The target is a DUF4806 domain-containing protein from aphids of the subfamily Aphidinae. Its binding site combines a helical surface carrying aromatic, aliphatic and lysine side chains with neighbouring loops rich in arginine and glycine.

Target sequence: MLTIKYEIKSIHEKLDIIIQRDEENTLTKTSESQLLYDTCFIDDKLPIKSQENLQEFENELSIDKNYRHQLVKRLSSVGGKSIKIMVKRIMTLMFTPELLCKFSYNGRGNKKCSFEKLLVNKIIFESVKTIKKFAASDNSTNEVEQVIKYVLIQTTFCFGQSALPRGCRSPYF

Starting design, a 66-residue minibinder that meets the site with two helices: SEELDDILYSLMVNIMSYVFSKLYDKAKEKFGDYSDDDIYEMAEDIMFDVFNILDPIKDFIRELFQ

The predicted pose of the binder on its target:
């Protein structure tokens, strides 16, 4: 039951992102074929479900600047009214909760890998900085880091433990 | 030390899990007409503030034992 509700909420959020993207694509039809190609390629890989798939994704990012640029552009399109909302949407788009449970920001915790060392972590920061209202804030880098840290911890207590706390059913993680 | 960092991380997770559970139960009691998802979001918004309070305290404790 909890898994089904989580999946439905995740699908609804992905649909909202797709609808917003389609509206933006209508306004920029001159690059329509390249945008559709780039979007399909990255979206076919998301969400990343396993450490093996994450390593493959990271390897591609490390050798292909165009792929990295397209990911920055894709994550920037997620938008949001605040850094908290935007970063949470990015994390939901990119990663399953099962994968996120294997990470902490600095790699502390029993059997946790470091999220901070990933290229995708750097790309999240870059994507937020493309948004003018967030780039102007002196505190934006710290807030992005704090939201990522929070998402990893919240996912760990809501999804990664053998018994979920009551009310831990967020589709965002 | 790495041991201290691991202890502080585990303590942070446990505190947040406990506080979230209590906040969710209270919000559900008080706002019972709202959907479970809305109640979750209400509690989750507070939890980010809780995290932002706890994380600097964790860092301060770590510095005391440097």
């Amino acid at each position: 039951m909890l898994t089904i509700k989580y999946e439905i909420k995740s699908i609804h959020e992905k649909l909202d992102i797709i609808i917003q993207r389609d509206e933006e694509n209508t306004l920029t039809k001159t690059s329509e074929s390249q945008l559709l190609y780039d979007t399909c390629f990255i979206d076919d890989k998301l969400p990343i479900k396993s450490q093996e798939n994450l390593q493959e994704f990271e390897n591609e990012l490390s050798i292909d600047k165009n792929y990295r640029h397209q990911l920055v552009k894709r994550l920037s399109s997620v938008g949001g009214k605040s850094i908290k909302i935007m970063v949470k949407r990015i994390m939901t788009l990119m990663f399953t909760p099962e994968l996120l449970c294997k990470f902490s920001y600095n790699g502390r915790g029993n059997k946790k890998c470091s999220f901070e060392k990933l290229l995708v972590n750097k790309i999240i920061f870059e994507s937020v900085k493309t948004i003018k209202k967030f780039a102007a804030s002196d505190n934006s880098t710290n807030e992005v880091e704090q939201v990522i840290k929070y998402v990893l911890i919240q996912t760990t207590f809501c999804f990664g433990q053998s018994a979920l706390p009551r009310g831990c059913r967020s589709p965002y993680f | 030390s790495e041991e201290l960092d691991d202890i502080l991380y585990s303590l942070m997770v446990n505190i947040m899990s406990y506080v979230f559970s209590k906040l969710y139960d209270k919000a559900k009691e008080k706002f019972g007409d709202y959907s479970d998802d809305d109640i979750y979001e209400m509690a989750e918004d507070i939890m980010f503030d809780v995290f932002n309070i706890l994380d600097p305290i964790k860092d301060f404790i770590r510095e005391l034992f440097q």

All structures and binding effects here come from calculation, and none is measured.

Trial 1 makes F51M in the binder's second helix, where Phe51 lies against target Gln146, Lys149, Tyr150 and Ile153. Predicted affinity is about unchanged, and the mutation is not kept. The binder docks differently, with Met51 on target Gln154 and Phe157, so the tie says little about methionine in the original spot.

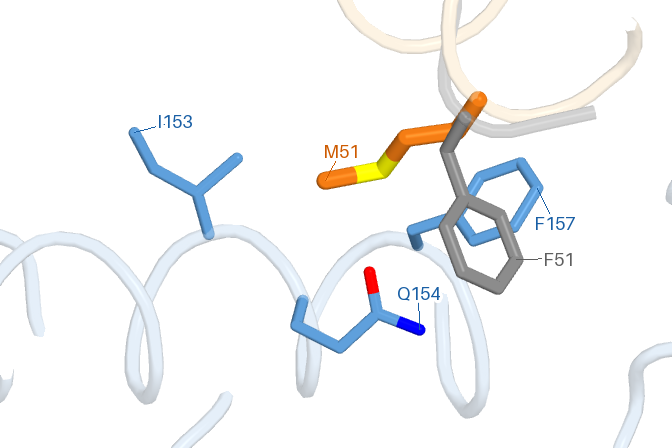
F51M near target Ile153, Gln154 and Phe157, with the old binder laid onto the new pose, the old side chain gray, the new one orange and target residues blue. Each close-up shows one of several predicted models, with close polar atoms joined by dashes; the description keeps to bonds found in a majority of the models.

Trial 2 makes Y9W in the first helix. Binder Tyr9 touches target Ser104, Arg108, Gly109, Lys112 and Ile153. The mutation is strongly disfavored by the calculation and is dropped. No reliable binding pose emerges; possibly the larger indole cannot fit between the target's loop and helix.

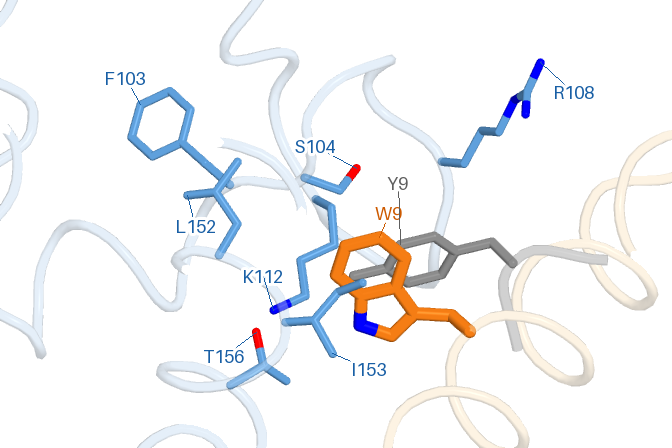
Y9W with target residues including Ser104, Arg108, Lys112 and Ile153.

Trial 3, E44L, replaces a second-helix glutamate that forms salt bridges with target Lys84 and Lys88 and hydrogen bonds with target Tyr150. Predicted affinity falls sharply, so Glu44 stays. The variant cannot be placed with confidence, perhaps because leucine offers nothing polar to these neighbours.

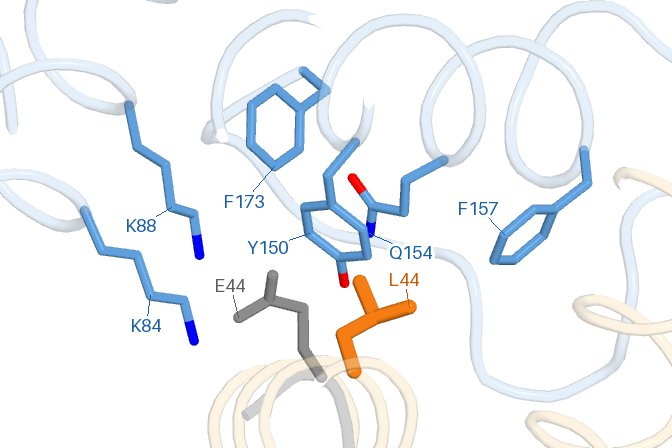
E44L laid onto the earlier pose, near target Lys84, Lys88 and Tyr150.

Trial 4, N52S, alters a second-helix asparagine that hydrogen-bonds to target Gln146. The variant underperforms in silico and is set aside. Ser52 makes no lasting contact, probably because it is too short to reach.

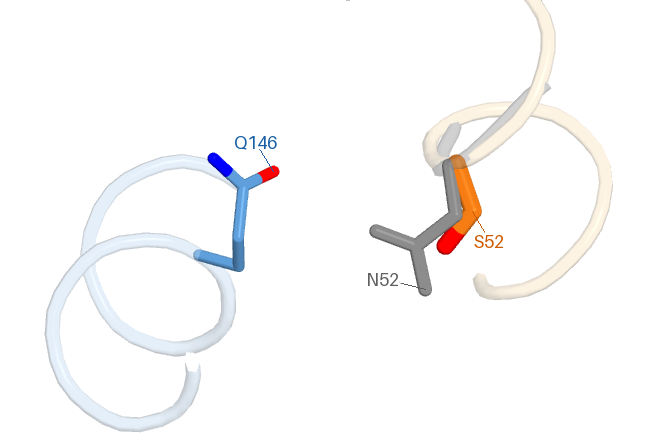
N52S beside target Gln146.

Trial 5 is V13Y, at a first-helix valine resting on target Thr156 and Phe157. It is predicted to be very harmful and is discarded. Tyr13 keeps only Phe157, the pose shifts, and binder Tyr9 loses target Ser104, Arg108 and Lys112. The ring seems too bulky for this spot.

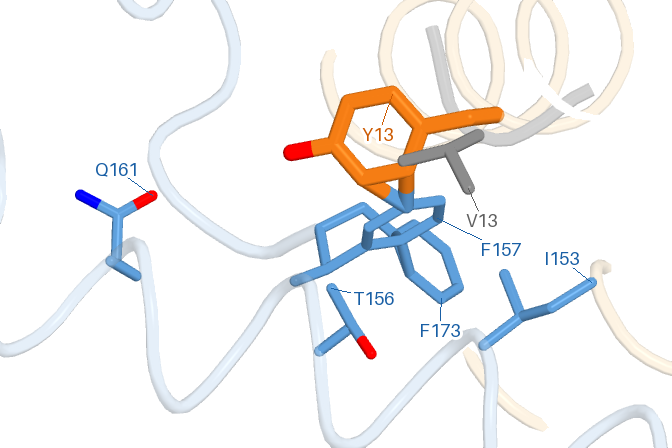
V13Y near target Ile153, Thr156 and Phe157.

Trial 6, F51E, returns to the binder ring that covers target Gln146, Lys149, Tyr150 and Ile153. Predicted affinity falls, and Phe51 stays. In a different pose, Glu51 hydrogen-bonds to target Tyr150 and Gln154 and touches Phe157. A carboxylate likely suits the original, largely nonpolar patch poorly.

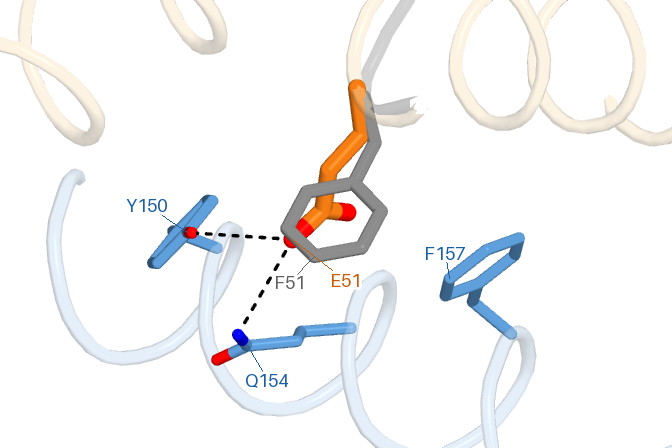
F51E with target Tyr150, Gln154 and Phe157, the old binder laid onto the new pose.

Trial 7, S21G, changes a first-helix serine that only grazes target Pro165 and Arg166. It is predicted to be harmless but is not carried forward. Gly21 has no consistent partner, and binder Tyr24 loses target Arg166, suggesting that these contacts contribute little.

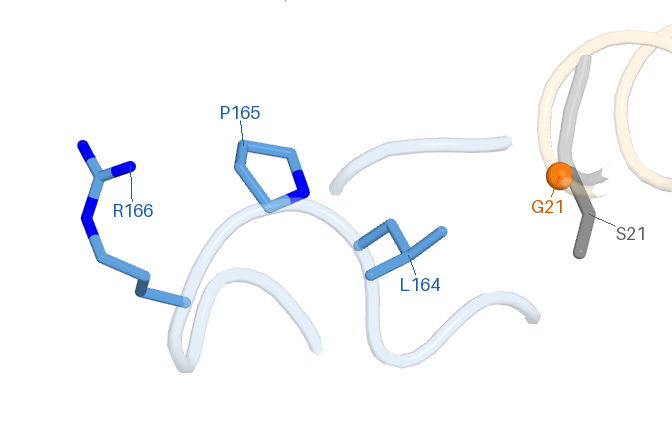
S21G beside target Leu164, Pro165 and Arg166.

Trial 8, E44Y, again replaces the glutamate that engages target Lys84, Lys88 and Tyr150. The calculation rates it level with the best design so far, which stands. Tyr44 lies against target Lys88, Tyr150 and Gln154 and keeps the backbone hydrogen bond to Tyr150. Binder Glu41 picks up a salt bridge to Lys88, while binder Tyr24 and Asp25 lose their loop contacts. Broad packing and the substitute bridge may compensate in a way that leucine does not.

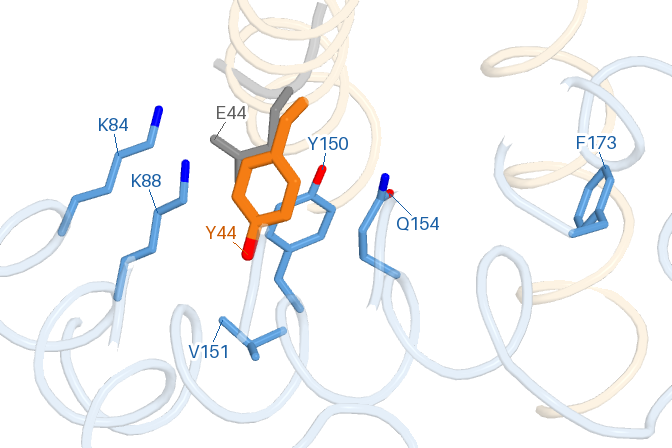
E44Y among target Lys84, Lys88, Tyr150 and Gln154.

Trial 9, F51L, puts leucine in place of the ring on target Gln146, Lys149, Tyr150 and Ile153. Predicted affinity holds steady, and the mutation is not adopted. Leu51 retains Lys149 and Tyr150, though some loop contacts lapse elsewhere. Across the variants here, hydrophobicity appears to matter more than aromaticity.

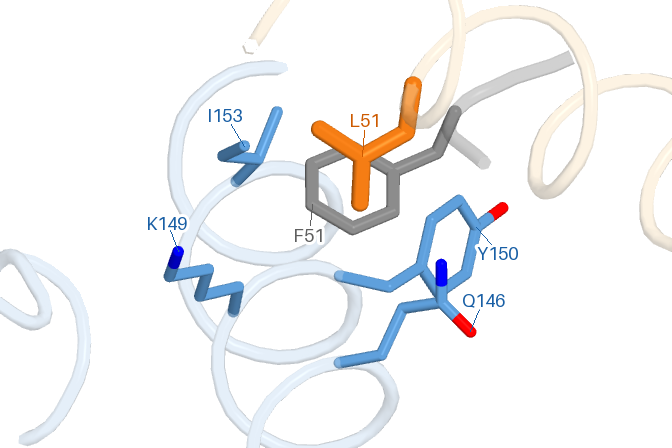
F51L with target Gln146, Lys149, Tyr150 and Ile153.

Trial 10 makes Y24D in the first helix, where the tyrosine leans on target Arg166 and Gly167. It is disfavored by the calculation and dropped. Asp24 only brushes those residues, and binder Met16 loses target Ile153. A negative charge near the arginine apparently cannot replace the ring's reach and surface.

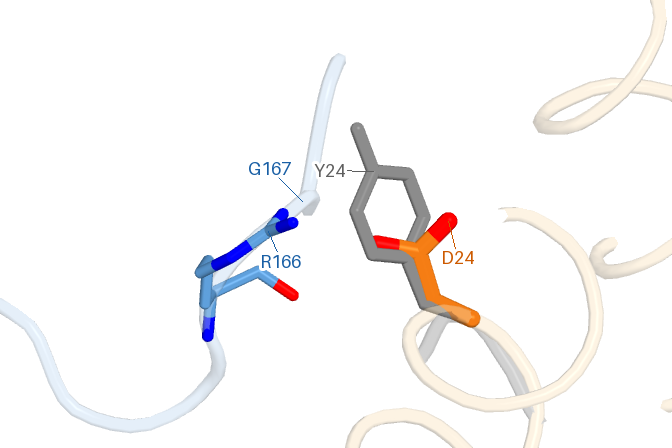
Y24D beside target Arg166 and Gly167.

Trial 11, Y9R, replaces the tyrosine lying between target Ile153 and the loop bearing Arg108 and Lys112. The variant underperforms badly in silico, so Tyr9 stays. No dependable pose is found; repulsion from the basic loop is a plausible cause, along with loss of the ring's fit.

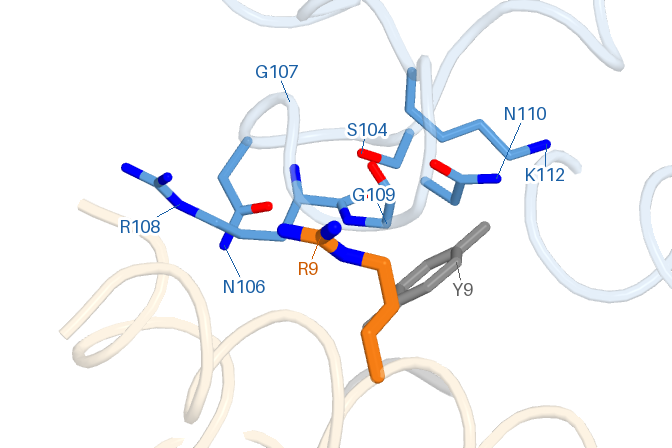
Y9R laid onto the earlier pose, near target Ser104, Arg108 and Lys112.

Trial 12, D55Q, changes a second-helix aspartate that hydrogen-bonds to target Gln146 and pairs with target Lys149. The predicted effect is neutral, and the starting design remains the best so far. Gln55 hardly meets either partner, and binder Asn52 loses its bond to Gln146. The contacts do not explain why that loss is tolerated here when N52S is not.

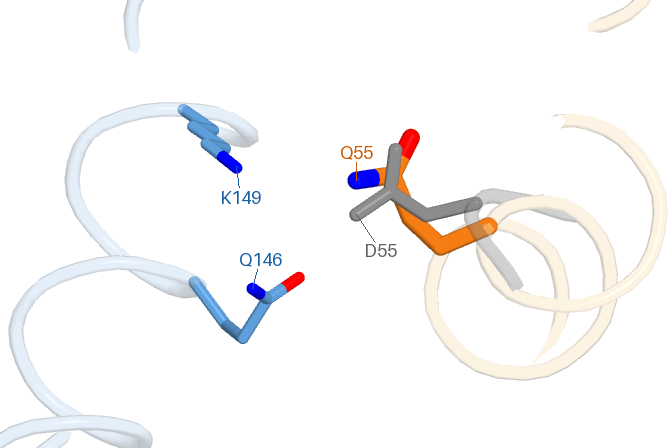
D55Q beside target Gln146 and Lys149.

Trial 13 is Y40E, at a second-helix tyrosine that hydrogen-bonds to target Gln154 and touches Gly167 and Cys168. Predicted affinity rises, making this the best design so far. Glu40 rests against target Arg169 and hydrogen-bonds to its backbone. The first helix also resettles: binder Tyr9 trades target Ser104 and Arg108 for Asn110 and a hydrogen bond to Thr156, binder Ser10 bonds to Asn110, and binder Asp6 releases target Gly109. An acid probably suits the arginine-bearing loop, though the distant changes may contribute.

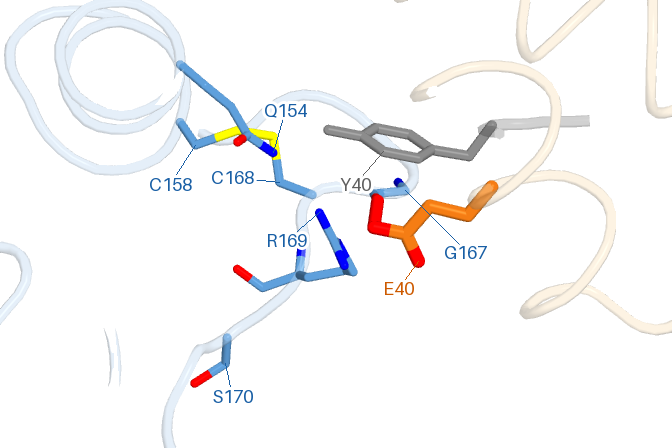
Y40E near target Gln154, Gly167, Cys168 and Arg169.

Trial 14 adds S17G to the Y40E design, at a first-helix serine touching target Phe157. Predicted affinity falls steeply, and Ser17 is retained. The binder adopts another pose, with Gly17 just skimming target Gln146. Glycine may both remove a close contact and loosen the helix.

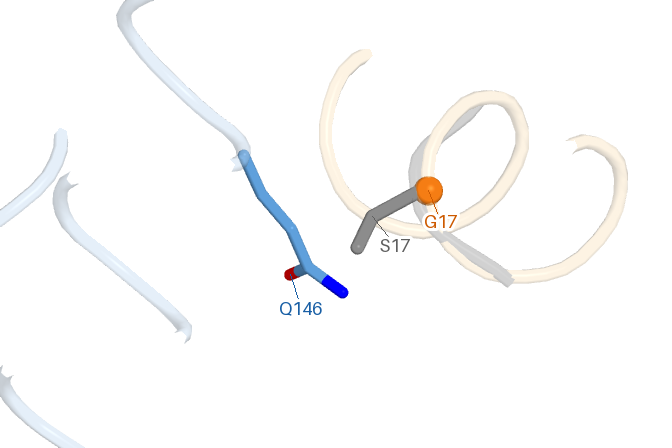
S17G with target Gln146, the old binder laid onto the new pose.

Trial 15 makes M47F in the second helix, where the methionine sits against target Tyr150. It is strongly disfavored by the calculation and is not kept. Phe47 contacts target Tyr150 and Phe157, but binder Tyr9 and Ser10 lose the contacts gained with Y40E. The rigid ring may crowd the interface and displace the first helix.

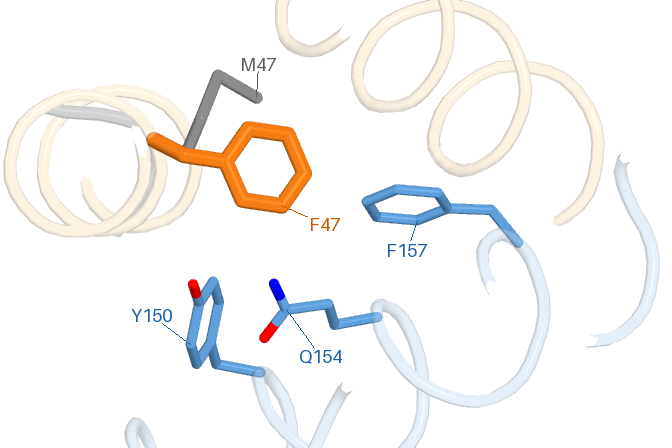
M47F with target Tyr150, Gln154 and Phe157.

Trial 16, M47S, changes the same methionine against target Tyr150. The variant outperforms the Y40E design in silico and becomes the best design so far. Ser47 still touches Tyr150, and binder Tyr9 regains target Ser104, while Tyr150 loses its contact with binder Met16 and a hydrogen bond from binder Glu44. Taken with M47F, this suggests that a small side chain lets the helices seat more comfortably.

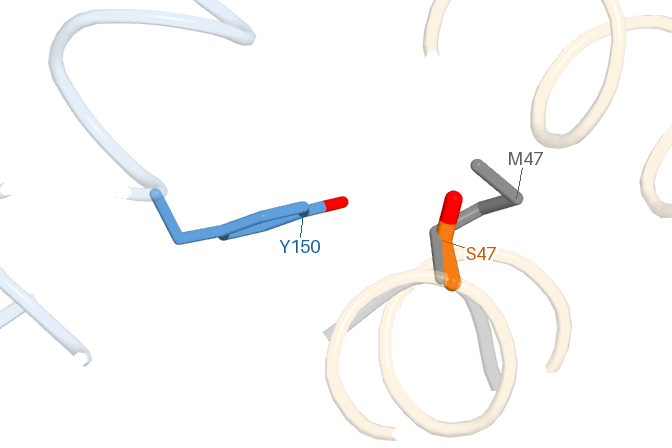
M47S beside target Tyr150.

Trial 17 adds D5P to the double mutant, early in the first helix, where the aspartate touches target Arg108. Predicted affinity scarcely moves, so Asp5 stays. Pro5 also touches Arg108, while binder Asp6 and Tyr9 exchange some partners. Proline is probably tolerated because it lies near the start of the helix.

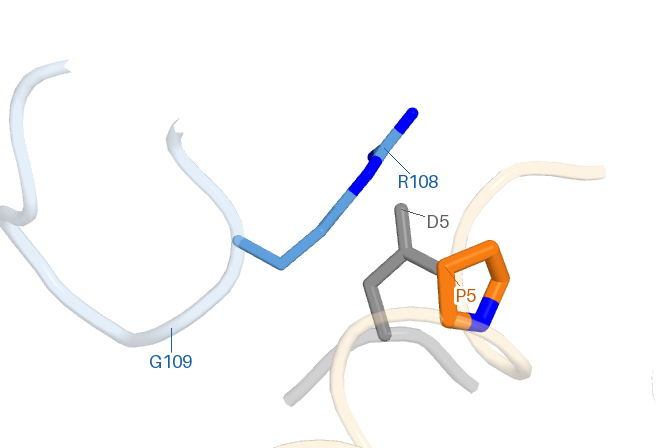
D5P beside target Arg108 and Gly109.

The best design overall carries Y40E and M47S, and its predicted affinity is far above that of the starting design.

Final sequence: SEELDDILYSLMVNIMSYVFSKLYDKAKEKFGDYSDDDIEEMAEDISFDVFNILDPIKDFIRELFQ

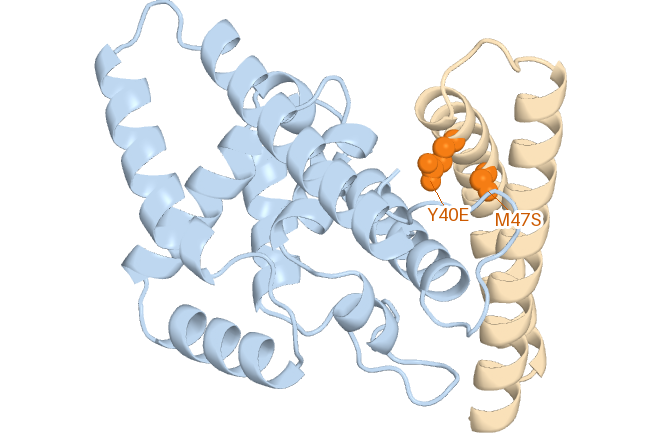
The final complex, with the target pale blue, the binder pale orange and the Y40E and M47S side chains as orange spheres.

The predictions favor a binder that covers target Tyr150, Ile153 and Phe157 with a closely fitted nonpolar face, supplied here by Met12, Val13, Met16, Phe20, Phe48 and Phe51. Binder position 51 accepts leucine, or methionine with a changed pose, but glutamate is disfavored. Extra bulk is predicted to be costly in this core: valine is preferred to tyrosine at 13, and serine to methionine or phenylalanine at 47. Glycine is disfavored at 17, though tolerated at the peripheral position 21. Against the target's loops, the calculation prefers binder Tyr9 to tryptophan or arginine, and binder Tyr24 to aspartate.

Around this core, the predictions favor acidic side chains facing the target's basic rim. In the final model, binder Glu40 pairs with target Lys9, binder Asp36 with target Arg169, binder Asp25 with target Arg166, and binder Glu44 with target Lys84 and Lys88. Not every charge appears essential, since tyrosine at 44 and glutamine at 55 are tolerated. The calculation does, however, argue against leucine at 44 and against shortening binder Asn52 to a serine that no longer reaches target Gln146.